Mutating a helical minibinder against a Stenotrophomonas DKNYY domain

The target came from a DKNYY domain-containing protein of Stenotrophomonas: MPWQKISELPDQRFVGPYGIEFWRIHKGQVFHQGRLLRKADAASFEFISAHYFVARDAPAVYHARTRLPAIDRDSFRQRGGYWRDRRNTAAGA

The starting design was a 73-residue minibinder: MKLSKRQEQMIRFSLDVRATQKIDAMADEAARKAEAAGLSEEEIRKVYAEVLNRQMERNAAMSTEEIAAWLAE

Modelled complex:
Amino acid sequence: MPWQKISELPDQRFVGPYGIEFWRIHKGQVFHQGRLLRKADAASFEFISAHYFVARDAPAVYHARTRLPAIDRDSFRQRGGYWRDRRNTAAGA
Amino acid sequence: MKLSKRQEQMIRFSLDVRATQKIDAMADEAARKAEAAGLSEEEIRKVYAEVLNRQMERNAAMSTEEIAAWLAE
Repeated sequence: MPWQKISELPDQRFVGPYGIEFWRIHKGQVFHQGRLLRKADAASFEFISAHYFVARDAPAVYHARTRLPAIDRDSFRQRGGYWRDRRNTAAGA
Repeated sequence: MKLSKRQEQMIRFSLDVRATQKIDAMADEAARKAEAAGLSEEEIRKVYAEVLNRQMERNAAMSTEEIAAWLAE
């Protein structure tokens, strides 16, 4: 699944269904549906367009507004209908 | 048995995925009802966004255990 950097999108924003702005970088800060993600690193922040609530930056994985820094962000991926990192499996869709 | 912080966050992530699938279905249902009632496209979009945002904020404030209980209903 390809990760996309918000910083590389036109106008540094991602608009999803019904015209809803799900991700935006404004003045170096990352927003999810208008709410500031205080600890997010805008330069490294990326999401998956097919699962646009799923994101990560250099230190952490995110689901929408929830920051999950203990998940291994480099090995984190969807596999066999589940989201997992190298050591554990979490149930997905 | 005590779960590691990483295991707890993987469980939280998986519950959030399932919860947002349910939340999106709720917002989509509200949008479809608005469409059937003859509301404008702009009003339909506002209905979808309102339900989605409200439910996403509730979900973010919920504990992992509360989310699991809500999904089991």

Two binder helices lay across the target's strands and loops. Helix 1 covered a largely hydrophobic patch that included the target's Val54, Leu68, Ile71, Phe76 and Trp83, while helix 2 ran from the target's Tyr18 past Phe53 to Arg65. All structures and binding outcomes here were computed, not measured. A script mutated the working design, meaning the best so far, and only improvements were carried forward.

The first design made E57D in helix 2, where Glu57 formed a salt bridge with the target's Arg65. With E57D in place, the target was predicted to be engaged far better, and this became the working design. Asp57 bridged both Arg35 and Arg65 of the target. Its side chain, one carbon shorter, probably held the charge where both arginines could reach it.

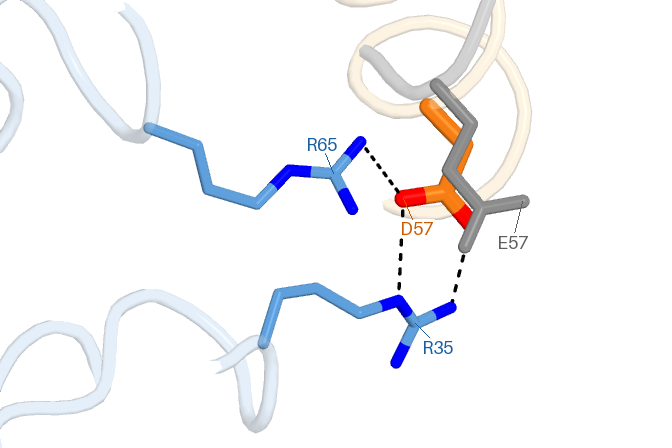
E57D with the old side chain in gray, the new one in orange, and target Arg35 and Arg65 in blue. These views use one predicted model apiece and draw its polar contacts as dashes; the text counts only contacts that most of the models share.

Next, D16L and R45G replaced Asp16, which rested against the target's His63, and Arg45, which lay against its Tyr18. Predicted binding showed essentially no change. Leu16 reached target Thr66 as well as His63, while Gly45 all but lost Tyr18. The effects may have cancelled, or both may have been small.

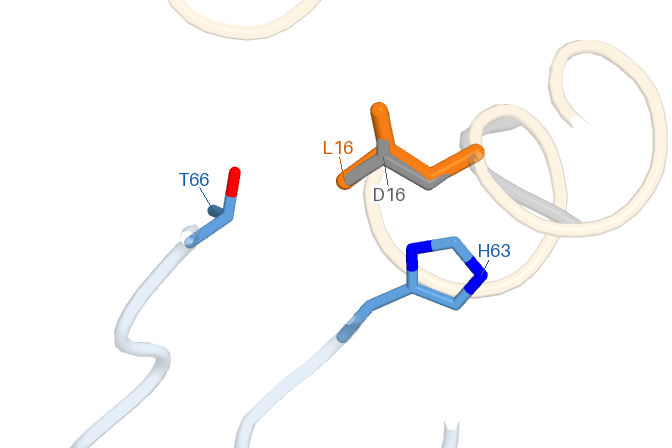
D16L beside target His63 and Thr66.

S14Q and T20S both fell in helix 1. Ser14 had no lasting partner, while Thr20 touched the target's Phe53 and hydrogen-bonded to its His63. The pair was computed to favor binding and joined the working design. Gln14 made a hydrogen bond to the backbone of target Trp83, and Ser20 kept only Phe53. Glutamine's longer reach is a plausible explanation, though neither mutation was tested alone.

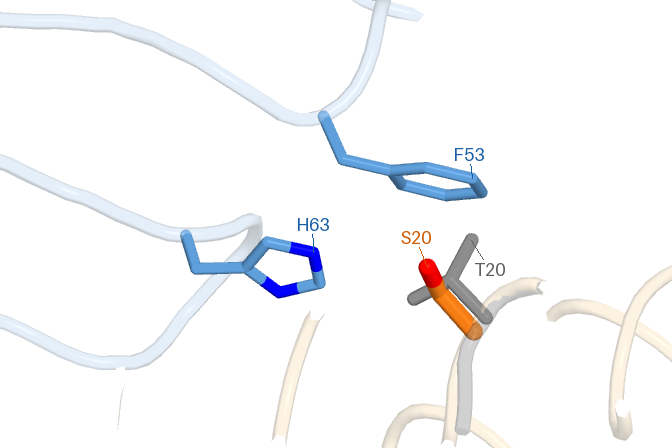
T20S beside target Phe53 and His63.

V17T altered a valine that only grazed the target's His63 and Trp83. With threonine there, the target was predicted to be held about as well as by the working design. Thr17 grazed the same residues, suggesting that a similarly shaped polar group cost little at this margin.

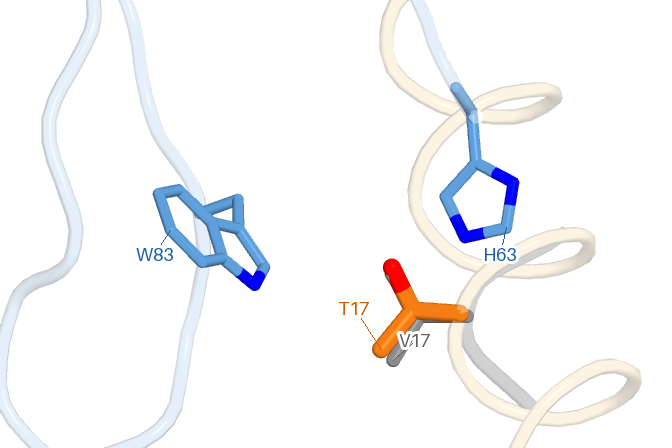
V17T near target His63 and Trp83.

S20F put a ring where Ser20 met the target's Phe53. The computed change in binding was negligible. Phe20 added contact with target His63, but the binder's Leu52 came away from Phe53, so the extra bulk may simply have traded one contact for another.

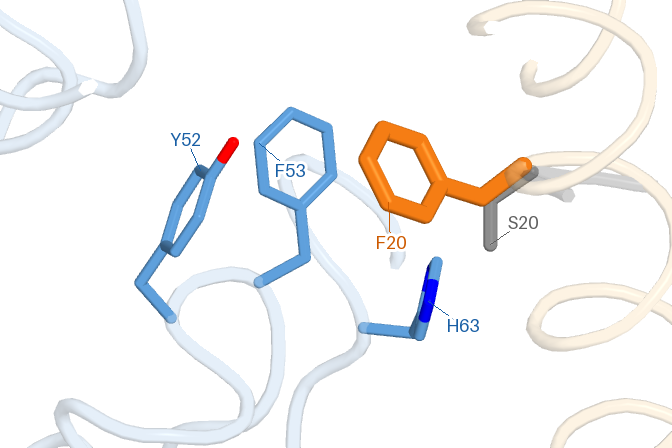
S20F with target Tyr52, Phe53 and His63.

Q7E and R45K changed Gln7, which had no regular contact with the target, and Arg45, beside target Tyr18. The pair was predicted to be neutral for binding. Glu7 stayed out of the interface and Lys45 still leaned on Tyr18, as one might expect when one long, positive side chain replaces another.

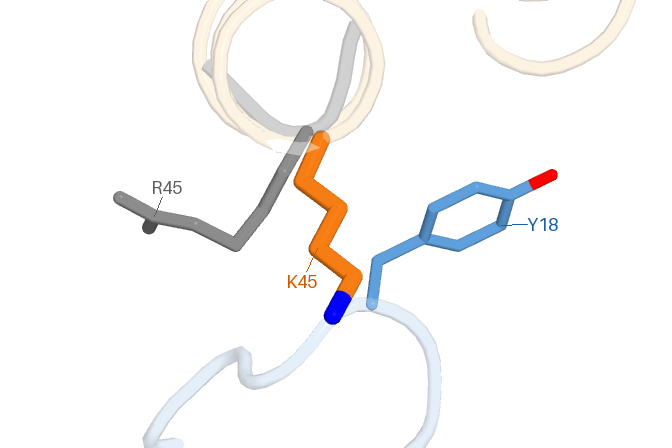
R45K beside target Tyr18.

Q9N came with L52Y. Gln9 nestled against the target's Leu68, Ala70 and Ile71 and hydrogen-bonded to the Ala70 backbone, while Leu52 touched the target's Phe22 and Phe53. With both mutations, predicted engagement was far worse. The binder could not be placed reliably, leaving no new contacts to interpret. Asparagine may have been too short for the backbone bond, or tyrosine too bulky for its site.

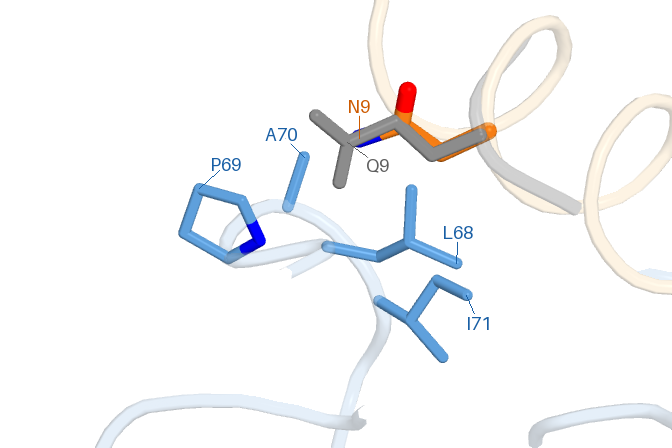
Q9N with target Leu68, Pro69, Ala70 and Ile71.

K5M removed the charge from Lys5, which lay against the target's Ala70. Modelled binding hardly changed. Met5 kept that contact, which suggests it depended on the side chain's nonpolar stem more than its charged tip.

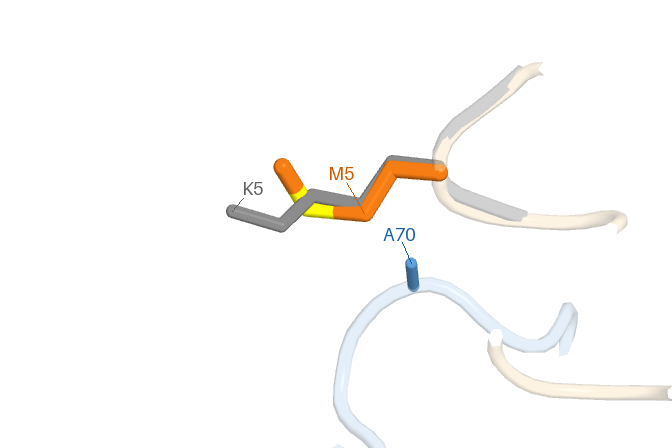
K5M beside target Ala70.

Q7Y and F13H changed the unengaged Gln7 along with Phe13, which sat among the target's Val54, Val61, His63, Leu68, Phe76 and Trp83. The combination was predicted to be strongly unfavorable. Tyr7 found no partner. His13 picked up target Ile71 but lost Val54, Val61 and Phe76, and the binder's Gln14 lost its hydrogen bond. The smaller, more polar ring was probably a poor match for this hydrophobic pocket.

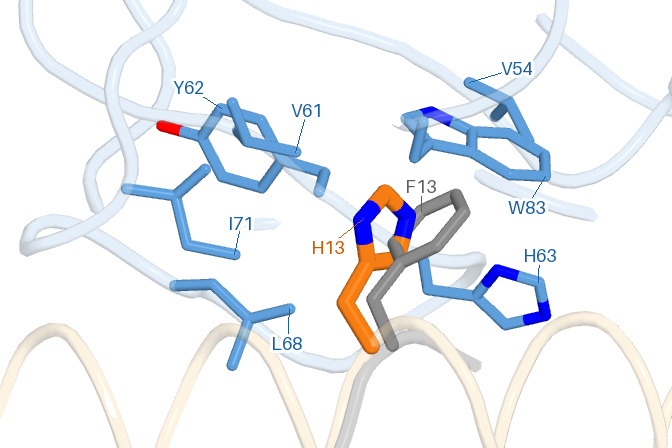
F13H among target Val54, Val61, His63, Leu68, Ile71 and Trp83.

Q9M and A49L replaced Gln9, with its bond to the target's Ala70 backbone, and Ala49, which touched target Ile20. With these in place, the target was expected to be bound far less well. Leu49 still met Ile20, but Met9 merely brushed target Leu68, and the binder's Arg6 lost its salt bridge to target Asp85. Methionine lacks glutamine's amide, so this end of helix 1 may have lost an anchor.

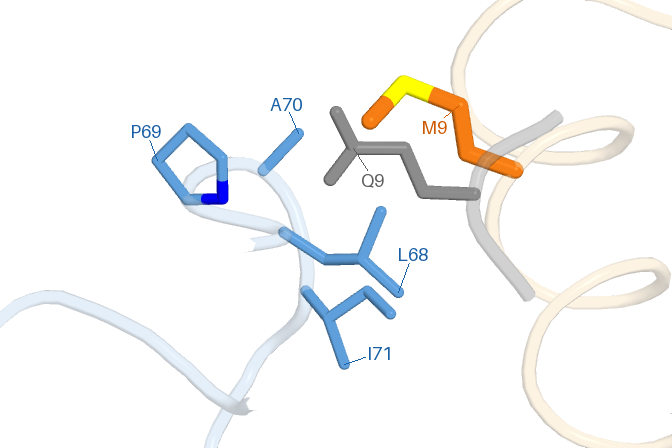
Q9M with target Leu68, Pro69, Ala70 and Ile71.

D24L was then paired with L52Y. Asp24 scarcely reached the target's Tyr52, and Leu52 sat against its Phe22 and Phe53. Predicted binding decreased. Leu24 met Phe53, while the binder's new tyrosine left Phe22 and hydrogen-bonded to target His32. The binder's Asn53 also lost its hold on target Gln33, so the larger ring may have disturbed the seating of helix 2.

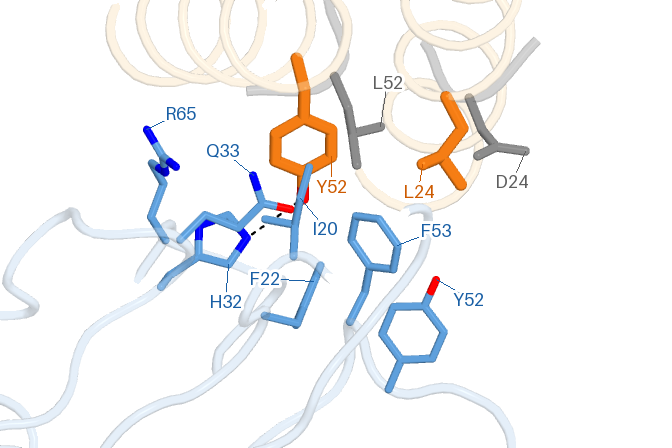
L52Y and D24L with target Phe22, His32, Gln33, Tyr52 and Phe53.

M10F and D28G changed Met10, which lay across the target's Ile71, Phe76, Trp83, Arg84 and Asp85, and Asp28, which skimmed its Tyr18. The pair was computed to be unfavorable. Phe10 kept methionine's partners and added target Asn88 and Ala90, while Gly28 made no lasting contact. The contacts alone did not explain the decline, though the rigid ring may have fitted awkwardly, or glycine may have loosened the helix.

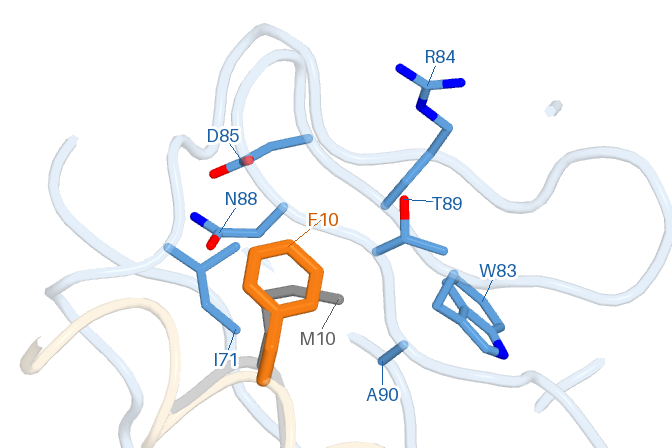
M10F with target Ile71, Trp83, Arg84, Asp85, Asn88 and Ala90.

A31S and I44L both lay near the target's Tyr18, which Ala31 pressed against and Ile44 touched lightly. With the two in place, modelled engagement was worse than for the working design. Ser31 only grazed the ring and Leu44 lost it, suggesting that close nonpolar packing mattered even at this end of the site.

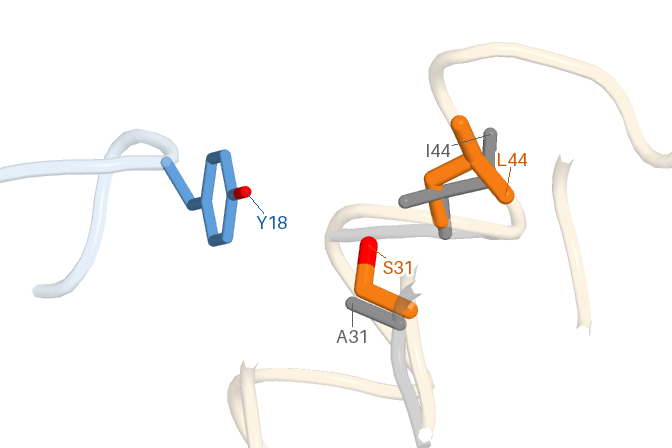
A31S and I44L around target Tyr18.

D24Y and N53W introduced two aromatic residues. Asp24 had faint contact with the target's Tyr52, whereas Asn53 hydrogen-bonded to the target's Arg65 and Gln33 backbone. The prediction was a large decrease in binding. Tyr24 settled against target Tyr52 and Phe53, and Trp53 lay on target Arg35 with both hydrogen bonds gone. Losing those bonds or accommodating two large rings could have been responsible.

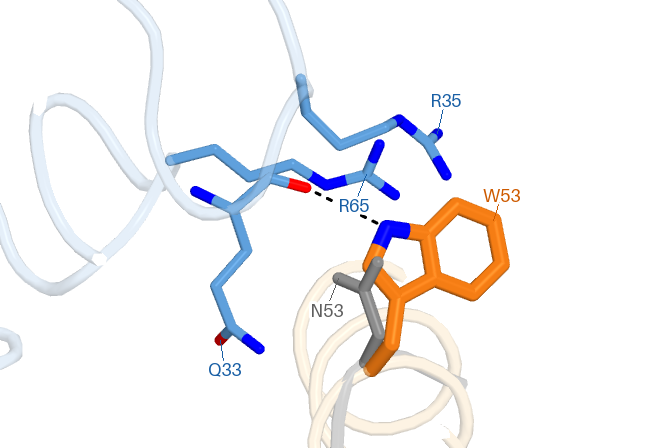
N53W with target Gln33, Arg35 and Arg65.

D16P changed the helix 1 aspartate that rested on the target's His63. It was predicted to be highly unfavorable for binding. Pro16 still touched His63 and gained a backbone hydrogen bond to it, but helix 2 lost contacts from Ala49 to target Ile20 and from Asn53 to target Gln33. Leucine had been tolerated here, so the likely cause was proline's tendency to bend a helix.

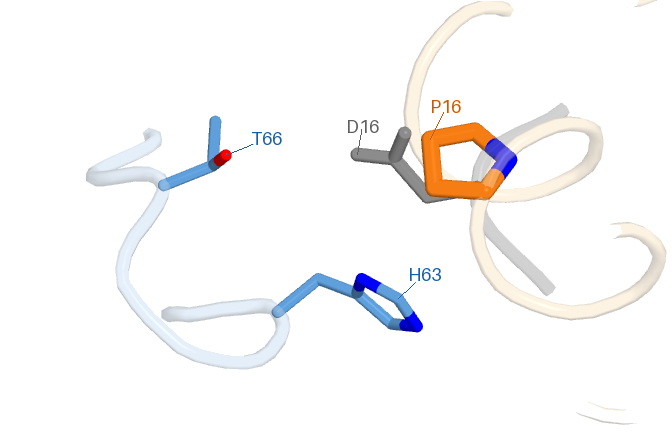
D16P beside target His63 and Thr66.

S20T and N53E changed Ser20, on the target's Phe53, and Asn53, bonded to its Gln33 and Arg65. With both present, the target was predicted to be engaged about as well as before. Thr20 regained contact with target His63, and Glu53 formed a salt bridge with target Arg35, which may have made up for the lost hydrogen bonds.

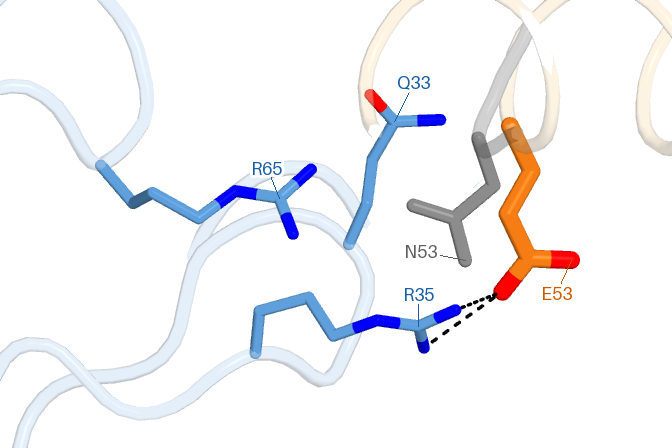
N53E with target Gln33, Arg35 and Arg65.

D24L and A60E altered two marginal residues, Asp24 near the target's Tyr52 and Ala60 near its Arg65 and Thr66. Predicted binding increased, and both entered the working design. Leu24 lay against target Tyr52 and Phe53, and Glu60 formed a salt bridge with Arg65. Each seemed to match its surroundings, nonpolar against aromatic and acid against base, but their contributions were not separated.

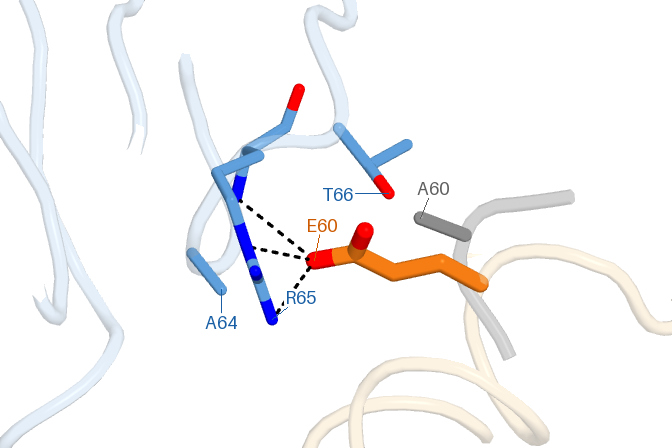
A60E with target Ala64, Arg65 and Thr66.

F13Q and E60D replaced Phe13 in the target's hydrophobic pocket and shortened Glu60, the partner of target Arg65. Together they were computed to be very unfavorable. Gln13 retained only target Leu68, Asp60 had no stable partner, and the binder shifted on the target. Glutamine probably could not fill the pocket, and aspartate apparently fell short of the arginine.

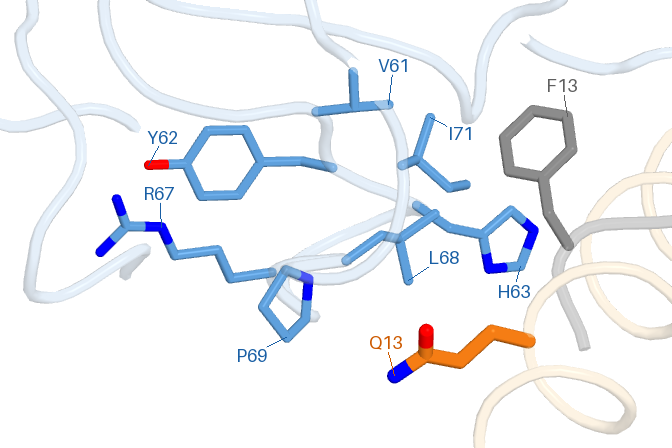
F13Q with target Val61, His63, Leu68 and Ile71.

L52Q and D57E changed Leu52, now against the target's Ile20, Phe22 and Gln33, and Asp57, which bridged its Arg35 and Arg65. With these mutations, the target was predicted to be engaged less well. Gln52 hydrogen-bonded to Gln33 but lost Ile20, and Glu57 paired only with Arg35. Glutamate again held just one arginine, which fitted the earlier preference for aspartate, although Gln52 may also have contributed.

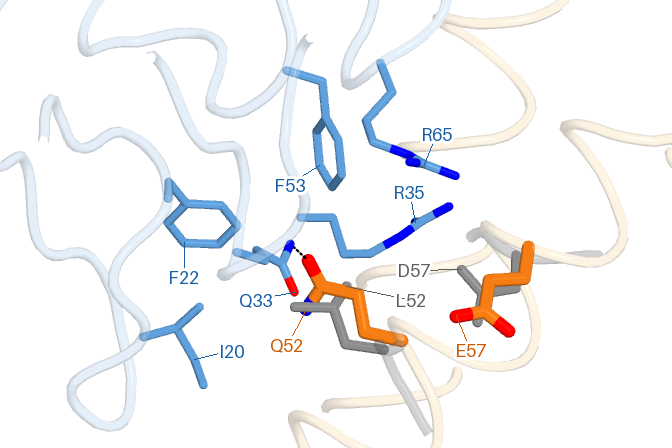
L52Q and D57E with target Ile20, Phe22, Gln33, Arg35 and Arg65.

The best design overall carried S14Q, T20S, D24L, E57D and A60E. It had a confidently modelled interface and was predicted to bind far better than the start: MKLSKRQEQMIRFQLDVRASQKILAMADEAARKAEAAGLSEEEIRKVYAEVLNRQMDRNEAMSTEEIAAWLAE

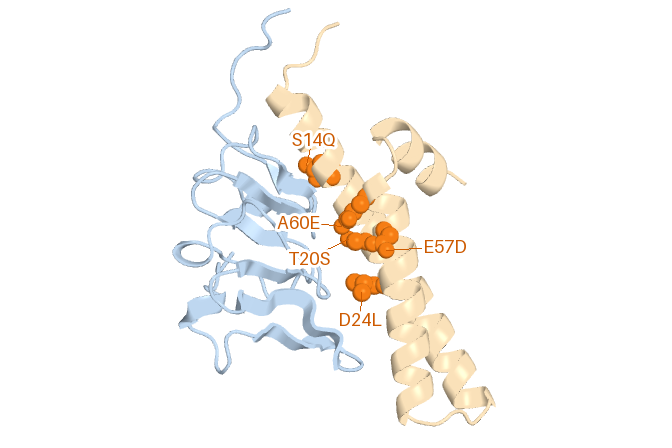
The final complex, with the target pale blue, the binder pale orange, and side chains that differ from the start as orange spheres.

On the binder's helix 1, the predictions favored Phe13 in the hydrophobic pocket, Met10 alongside it, and glutamines at 9 and 14 long enough to reach the target backbone. They also favored moderate nonpolar side chains: Leu24 on target Tyr52 and Phe53, Leu52 on target Ile20 and Phe22, and Ala31 and Ile44 around target Tyr18. These preferences came from paired mutations, so they remain inferences.

The clearest predicted gain came from aspartate at binder position 57, shared between target Arg35 and Arg65. Nearby, position 60 appeared to need the longer glutamate, and position 53 a polar side chain. Binder positions 5, 17, 20 and 45 tolerated the substitutions tried. The predictions disfavored proline within helix 1, along with designs that made position 13 polar, replaced Gln9, or put large aromatic rings at 52 or 53.